# Editing a minibinder against the MO25-like protein At5g47540

The target is the MO25-like protein At5g47540 from Rhizophora mucronata.

Target sequence: MALHYGAMLRECIRHQSVARYVLESEHMKKFFDYIQIPNFDIAADAAATFKELLTRHKATVAEFLSKNYEWFFADYNSKLLESTNYITRRQAVKLLGDILLDRSNSFVMTRYVSSRDNLRILMNLLRESSKSIQTEAFHVFKVRTLTFVHA

Starting binder: QPPSELSPATQAKLDKIFRKAEKEYEEIRKEEEKAEDDDDDDDDDEKKAKLKKKQKKIFKKLPEEFDELEAEEERQ

This is the structural model for those sequences.
């Protein structure tokens, strides 16, 4: 399937122009489905590429998230953070913290953690019995306290 | 169709609650680091279990405080 293609894609998105092309493409929405595929190797490969796309080129990512905020976080919330798959939820809450902690995304972060619905999702993650998910969800709240105090 | 954002007053109360929870969490983390010091001669498994209980209490209390603030805002 796409494991060799996935590694090639991650190598290509080291180049900012390629990463921008992928971020601005219709293929970004498909990552939310690929990450949830039952085949663990395929899902893990998709998750690695998704993480690279959203963390490597900070200015490009900040622009993408700002322009596409509504649909991106609607899908992020419903398909990843609220997934019935434990591994998907754990990876999503950790990546969310990485995205929101980055100072390049400060406006996106402020918008995200000010939303009642988003806060409710994070609180539900704190209610889970998994210490790993609880800890990562708590770290997202840590980003909020640092930002509002110092902003 | 409730508002998508909490009021500024409720946001400020949440910030206070989050700061208290963060302070308590960091105190637990510091105690965990002390428990793994070279001077460990007794049952640091028991101390680690006690610290994990304290951490669980923080993670349980925070959503409860959020629910109370949400309910208070809905009452207006």
């Amino acid at each position: 399937m796409a494991l060799h293609y996935g590694a090639m894609l991650r190598e290509c998105i080291r180049h900012q122009s390629v990463a921008r092309y992928v971020l601005e493409s219709e293929h970004m929405k498909k990552f939310f489905d690929y990450i949830q595929i039952p085949n663990f190797d395929i899902a893990a490969d998709a998750a690695a590429t998704f993480k690279e796309l959203l963390t490597r080129h900070k200015a490009t990512v900040a622009e993408f998230l700002s322009k596409n905020y509504e649909w991106f976080f609607a899908d992020y919330n419903s398909k990843l953070l609220e997934s019935t798959n434990y591994i998907t939820r754990r990876q999503a809450v950790k990546l969310l913290g990485d995205i929101l902690l980055d100072r390049s995304n400060s406006f996106v972060m402020t918008r995200y953690v000010s939303s009642r619905d988003n806060l409710r999702i994070l609180m539900n993650l704190l209610r889970e019995s998994s210490k790993s998910i609880q800890t990562e969800a708590f770290h997202v709240f840590k980003v909020r306290t640092l930002t509002f105090v110092h902003a | 169709q409730p508002p998508s954002e909490l009021s500024p007053a409720t946001q400020a109360k949440l910030d206070k609650i989050f700061r208290k929870a963060e302070k308590e969490y960091e105190e637990i983390r510091k105690e965990e680091e002390k428990a793994e010091d070279d001077d460990d001669d007794d049952d640091d498994d028991e101390k680690k279990a006690k610290l994990k209980k304290k951490q669980k209490k923080i993670f349980k209390k925070l959503p409860e405080e959020f629910d109370e603030l949400e309910a208070e805002e809905e009452r207006q």

All structures and binding effects here are computed estimates, untested by experiment.

## 1. Positions 14 and 22

The binder's first helix takes L to R at position 14 and E to Q at position 22. L14 grazes target L119 and R144, while E22 hydrogen-bonds to target T145.

In this binder, the edits sharply reduce predicted binding, so the starting design remains the baseline. No reliable pose emerges, perhaps because the new arginine repels target R144.

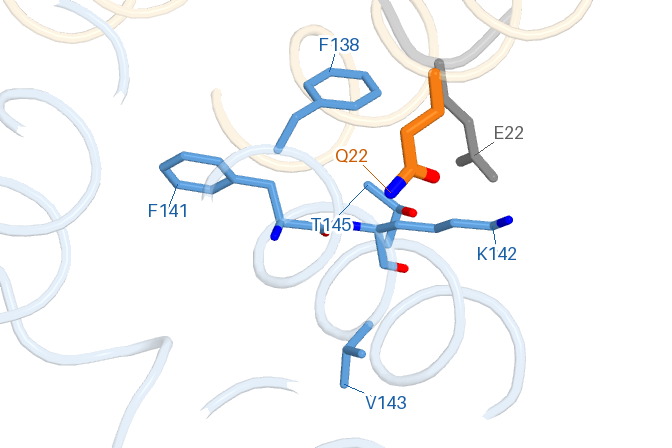
E to Q at position 22, overlaid on the baseline pose, with the old side chain gray, the new orange, and target residues including K142 and T145 blue. Each close-up shows one of several predicted models, with close polar atoms joined by dashes; some don't hold up in repeat predictions, and the text doesn't count them.

## 2. Positions 11, 15 and 66

The edits are Q to E at position 11, D to L at 15 and F to K at 66. Q11 hydrogen-bonds to target S114 and R144, D15 salt-bridges target R144, and F66 covers target L119, R120 and M123.

With these in place, predicted binding is far weaker than the baseline's. No convincing complex forms; lysine probably suits that greasy, positively charged patch poorly.

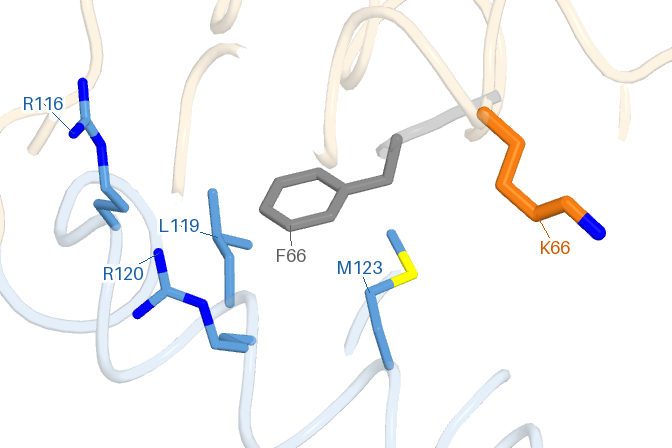
F to K at position 66, overlaid near target L119, R120 and M123.

## 3. Positions 14, 15 and 67

This mutant has L to A at position 14, D to N at 15 and D to E at 67. L14 and D15 adjoin target R144, and D67 salt-bridges target R127.

It is predicted to underperform the baseline. E67 keeps its bridge, but N15 only hydrogen-bonds to target R144, and binder F66 loses target R120. Lost charge pairing and the smaller A14 may both contribute.

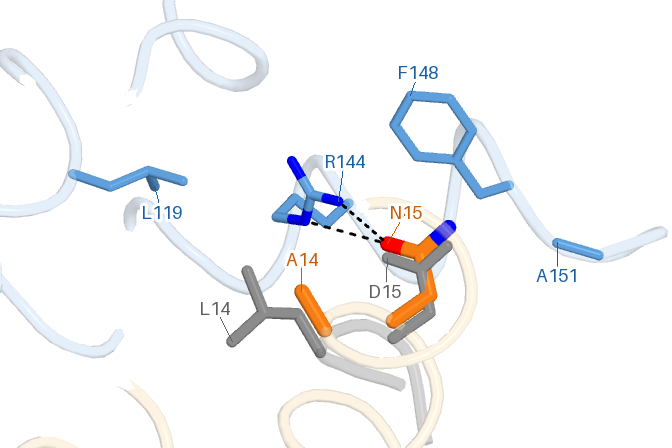
D to N at position 15 and L to A at 14, near target R144 and F148.

## 4. Positions 19, 59 and 62

Next come R to K at position 19, F to Y at 59 and L to M at 62. R19 touches target V149, while F59 and L62, in the second helix, share target L126 and F138.

The changes hurt predicted binding. The binder sits differently, with no edited residue in steady contact. Possibly the hydrophobic patch is sensitive even to conservative substitutions.

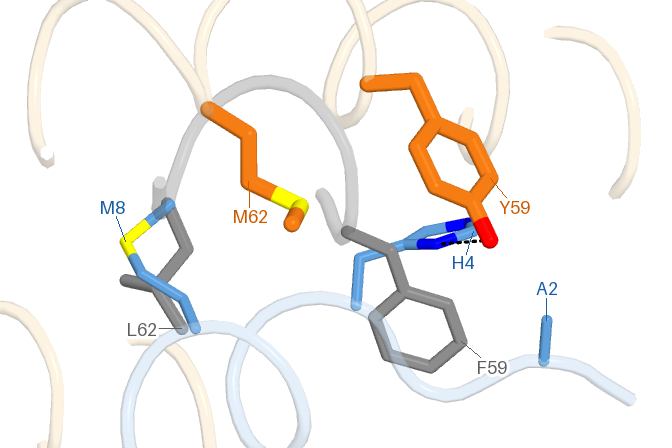
F to Y at position 59 and L to M at 62, in the mutant's pose near target A2, H4 and M8.

## 5. Positions 14, 25 and 73

The edits are L to M at position 14, Y to E at 25 and E to K at 73. L14 brushes target L119 and R144, Y25 rests against target F138 and H139, and E73 has no lasting contact.

Predicted binding worsens greatly, and no pose is dependable. A carboxylate probably cannot replace the ring against target F138.

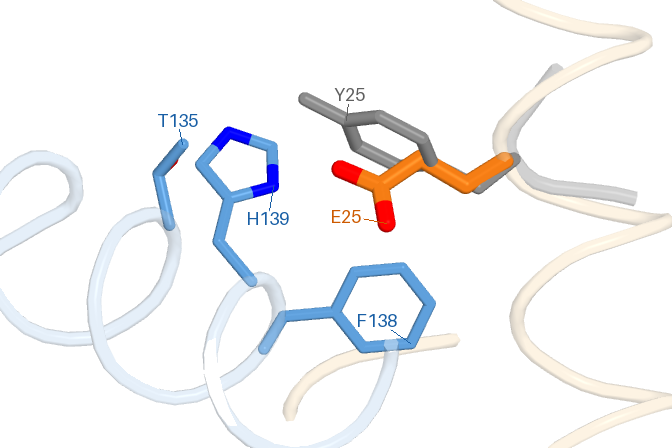
Y to E at position 25, overlaid near target F138 and H139.

## 6. Positions 25, 62 and 73

This mutant carries Y to W at position 25, L to K at 62 and E to P at 73. Y25 and L62 both meet target F138, while E73 is unengaged.

Its predicted affinity comes out behind the baseline's. The binder relocates, with W25 touching target Y34, I42 and A46 and hydrogen-bonding to target D45. The cost of burying K62 may disfavor the original site.

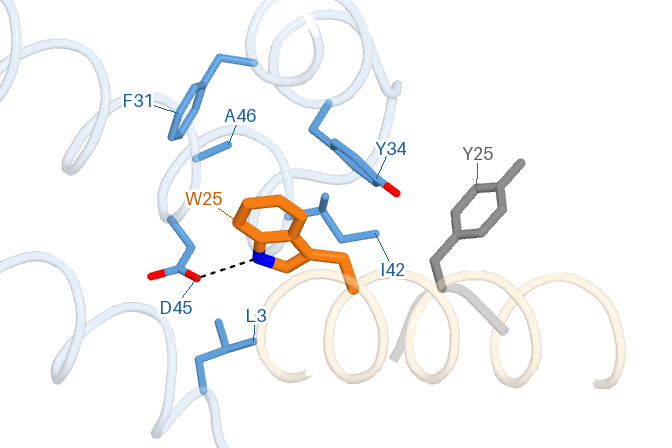
Y to W at position 25, in the mutant's pose near target Y34, I42 and D45.

## 7. Positions 25, 67 and 70

The edits are Y to F at position 25, D to N at 67 and E to W at 70. Y25 contacts target F138 and H139, D67 pairs with target R127, and E70 with target R116 and R120.

In this binder, they greatly reduce predicted binding. No clear placement survives, plausibly because two acids facing the target's arginines are gone.

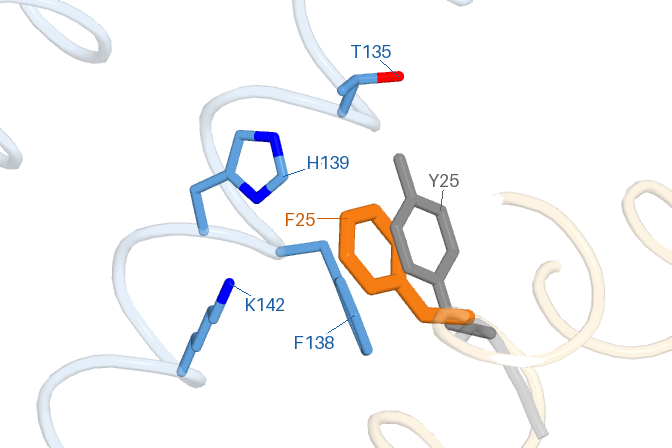
Y to F at position 25, overlaid near target F138 and H139.

## 8. Positions 19 and 66

Here R to I at position 19 accompanies F to L at 66. R19 meets target V149, and F66 spans target L119, R120 and M123.

With both in place, predicted binding is much weaker than the baseline's, and the pose is uncertain. Leucine is hydrophobic but may be too small to replace the ring.

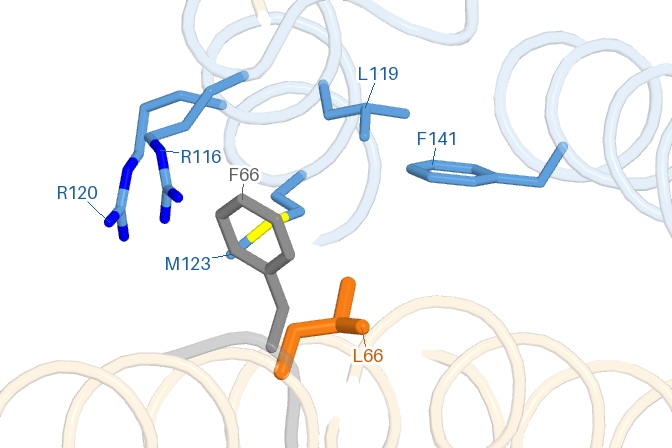
F to L at position 66, near target L119, R120 and M123.

## 9. Positions 4 and 6

The binder's opening loop takes S to N at position 4 and L to F at 6. S4 shares a backbone hydrogen bond with target R116, against which L6 lies.

This mutant is predicted to outperform the baseline and replaces it. N4 keeps the backbone bond and adds hydrogen bonds to target S115 and the target D117 backbone, while F6 stays on target R116. Firmer loop anchoring may outweigh the hydrogen bonds that binder Q11 loses.

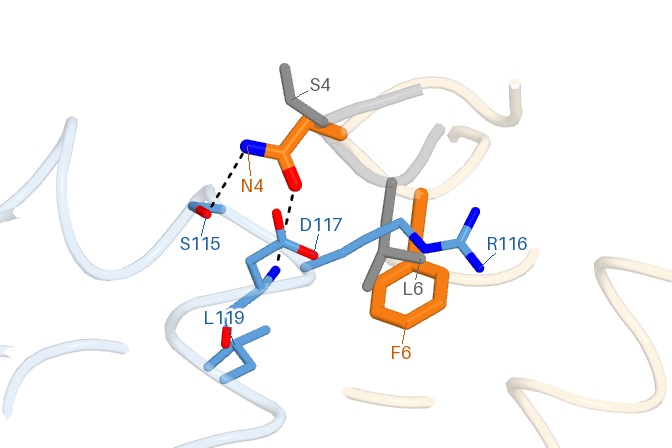
S to N at position 4 and L to F at 6, near target S115, R116 and D117.

## 10. Positions 55, 63 and 66

The edits are Q to Y at position 55, P to Y at 63 and F to I at 66. Q55 grazes target K131, P63 nestles against target M123, L126 and R127, and F66 also meets target M123.

The changes badly hurt predicted binding, leaving no trustworthy pose. Tyrosine may crowd proline's niche, while isoleucine may underfill the space left by F66.

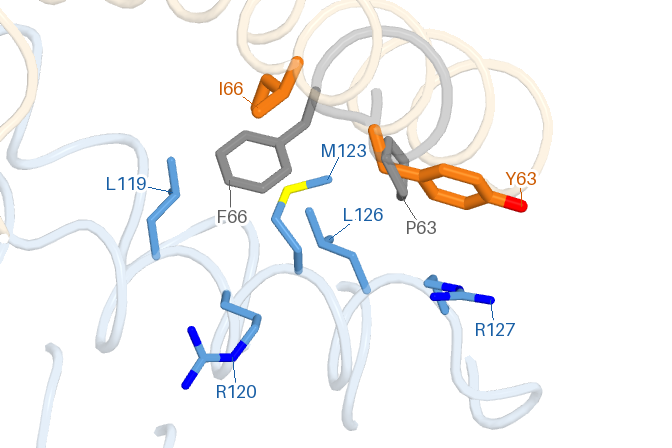
P to Y at position 63 and F to I at 66, near target M123, L126 and R127.

## 11. Positions 18, 58 and 62

This mutant has F to M at position 18, I to L at 58 and L to Y at 62. F18 contacts target M123, F141 and R144; I58 skims target F138; L62 meets target M123, L126 and F138.

Predicted binding worsens steeply. M18 retains only target F141, L58 disengages, and Y62 merely brushes target M123. Tyrosine may be too bulky for this spot.

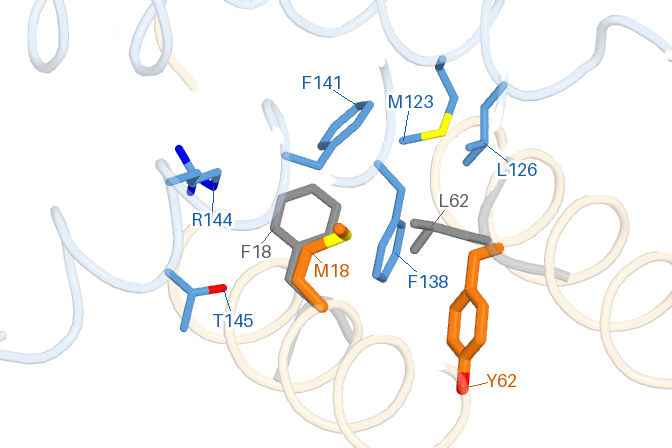
F to M at position 18 and L to Y at 62, near target M123, F138 and F141.

## 12. Positions 6, 19 and 62

The edits are F to S at position 6, R to E at 19 and L to M at 62. F6 leans on target R116, R19 grazes target T145, F148 and V149, and L62 occupies the hydrophobic patch.

Predicted affinity comes out far behind the baseline's. E19 touches target V149 and M62 adds target F141, but S6 scarcely reaches target R116, and binder N4 loses its hydrogen bond to target D117. A loosened loop may be responsible.

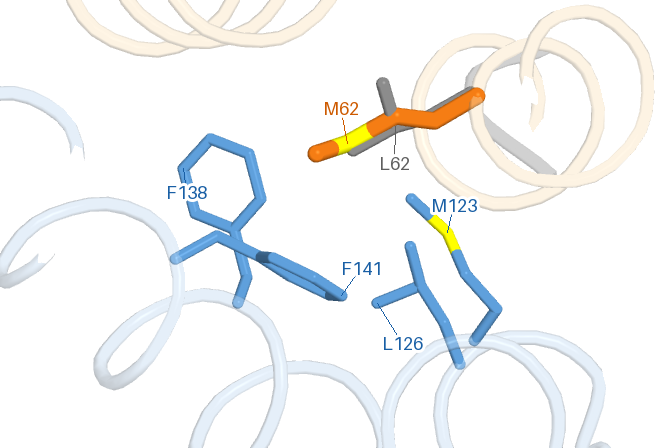
L to M at position 62, near target M123, L126, F138 and F141.

## 13. Positions 6, 14 and 63

Next are F to I at position 6, L to K at 14 and P to F at 63. F6 contacts target R116, L14 skims target R144, and P63 fits against target M123, L126 and R127.

In this binder, the edits reduce predicted binding drastically. All three residues land elsewhere, with F63 on target C12, H15 and V18. Crowding at position 63 and repulsion at 14 could explain the move.

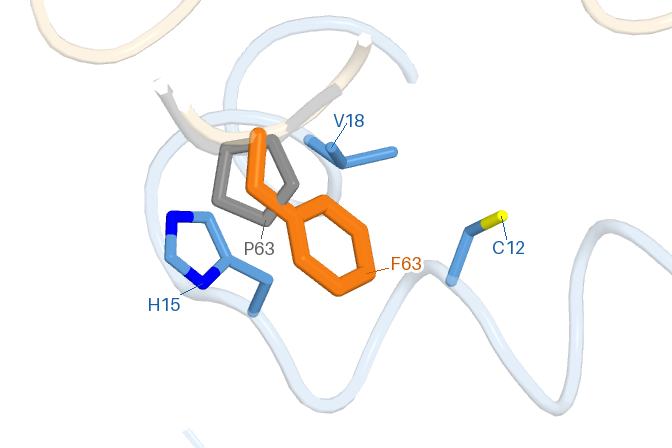
P to F at position 63, in the mutant's pose near target C12, H15 and V18.

## 14. Positions 5, 15 and 18

The edits are E to V at position 5, D to V at 15 and F to G at 18. E5 touches target S114, D15 salt-bridges target R144 and touches target F148, and F18 contacts target M123, F141 and R144.

With these in place, predicted binding is stronger than the baseline's, so they carry forward. V5 and G18 make only glancing contact, while V15 rests on target F148. Binder Q11, L14 and L62 gain packing against target F148, R144 and F141, respectively. Removing the ring may let its neighbors settle closer, though no edit is isolated.

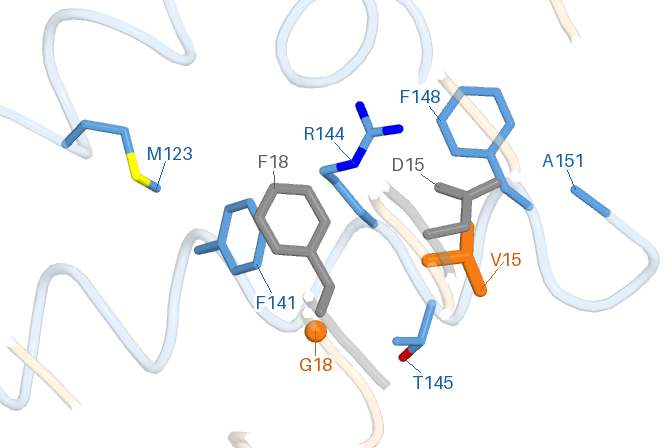
F to G at position 18 and D to V at 15, near target F141, R144 and F148.

## 15. Positions 22 and 66

This mutant pairs E to H at position 22 with F to W at 66. E22 now lies against target K142, and F66 covers target L119, R120 and M123.

It is predicted to perform like the baseline, which stays. Both replacements keep those contacts, suggesting that position 66 accepts another large aromatic.

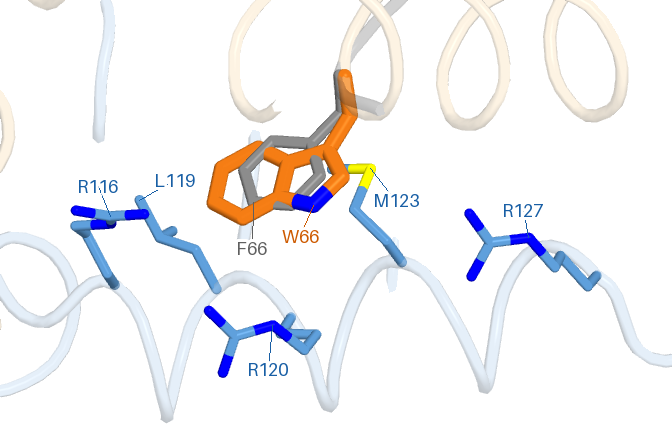
F to W at position 66, near target L119, R120 and M123.

## 16. Positions 11, 22 and 52

The edits are Q to N at position 11, E to I at 22 and K to D at 52. Q11 hydrogen-bonds to target R144 and touches target F148, E22 meets target K142, and K52 has no steady partner.

The changes help predicted binding and join the baseline. N11 keeps the hydrogen bond, I22 contacts target K142 and T145, and D52 salt-bridges target K131. Binder K56 also gains a hydrogen bond to target Q134. Charge pairing and added packing plausibly both contribute.

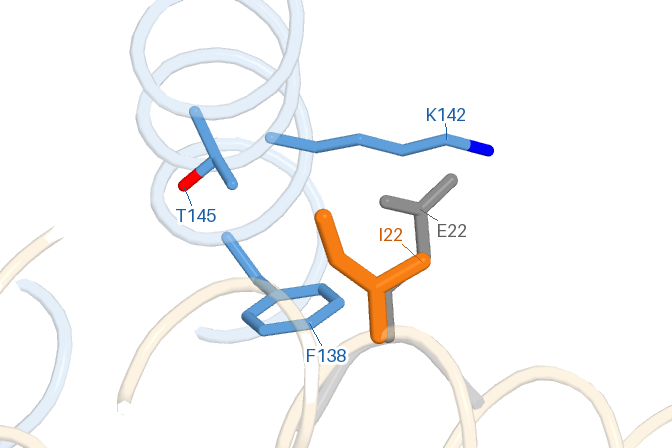
E to I at position 22, near target F138, K142 and T145.

## 17. Positions 32, 58 and 74

This mutant has E to Q at position 32, I to V at 58 and E to D at 74. E32 is unengaged, I58 grazes target F138, and E74 salt-bridges target R116.

Predicted binding holds, and the baseline is unchanged. Q32 and V58 make only faint contact, and D74 keeps the bridge, so either acid appears adequate.

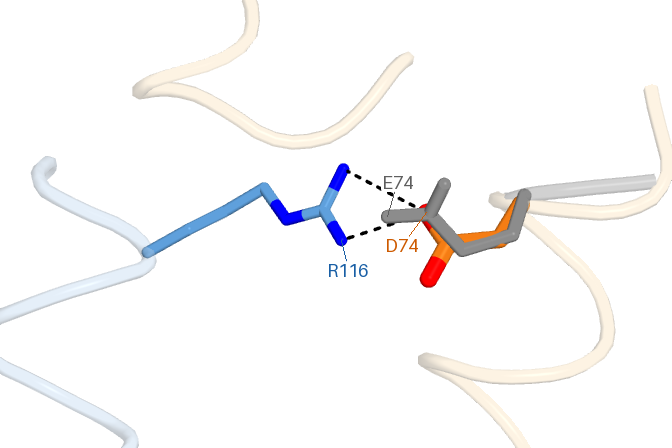
E to D at position 74, beside target R116.

## 18. Positions 3, 21 and 55

The edits are P to F at position 3, A to P at 21 and Q to F at 55. P3's backbone hydrogen-bonds to target R116, A21 abuts target F138, and Q55 brushes target K131 and T135.

Predicted affinity comes out behind the baseline's. F3 loses the hydrogen bond, P21 still meets target F138, and F55 rests on target K131. With other contacts gained, the interface offers no clear explanation; proline may strain the first helix.

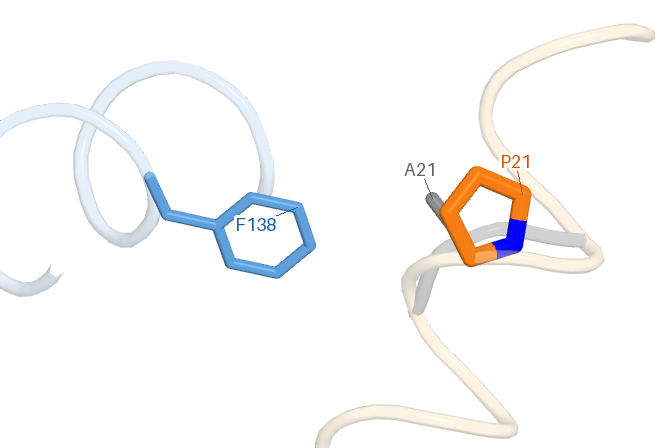
A to P at position 21, beside target F138.

## 19. Positions 60, 73 and 74

This mutant carries K to E at position 60, E to Q at 73 and E to D at 74. K60 has no steady partner, E73 skims target R116, and E74 salt-bridges it.

In this binder, the edits leave predicted binding about the same and are not kept. Their contacts are unchanged, which likely explains the tie.

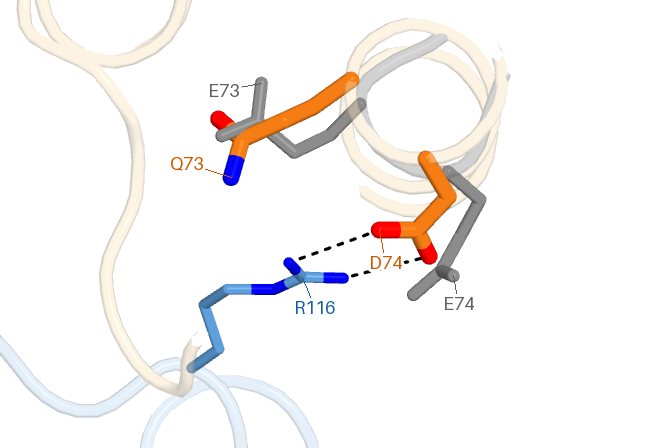
E to D at position 74 and E to Q at 73, beside target R116.

## What the target wants

The best design is mutant 16, which includes the edits of mutants 9 and 14 and is predicted to bind far better than the start.

Final binder: QPPNVFSPATNAKLVKIGRKAIKEYEEIRKEEEKAEDDDDDDDDDEKKAKLDKKQKKIFKKLPEEFDELEAEEERQ

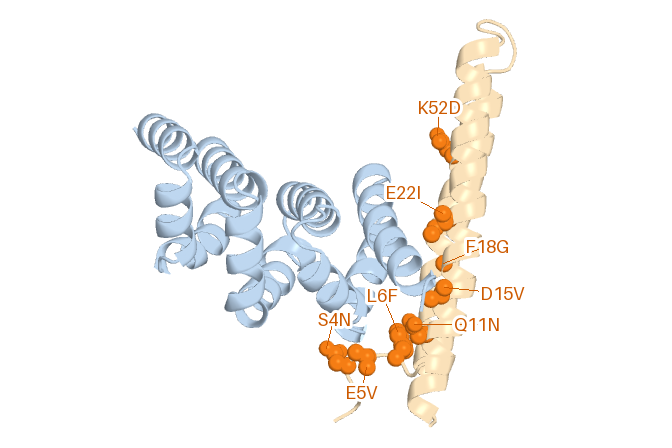
The final complex, with the target pale blue, the binder pale orange, and side chains that differ from the start as orange spheres.

The predictions favor a hydrophobic center against target L119, M123, L126, F138 and F141. The binder supplies L14, small A21, aromatic Y25 and F59, L62, compact P63, and phenylalanine or tryptophan at 66. Aliphatic V15 and I22 extend this surface, while position 18 can do without a side chain.

Around the center, they favor acids facing the target's positive charges: binder 26 with K142, 52 with K131, 67 with R127, 70 with R116 and R120, and 74 with R116. Binder amides N4 and N11 provide hydrogen bonds, and F6 lays its ring against target R116.

Because edits always come in groups, the cautions are inferences. The predictions argue against charges at binder positions 14, 25, 62 or 66, rings at 62 or 63, smaller side chains at 6 or 66, proline at 21, and removing the acids at 67 and 70.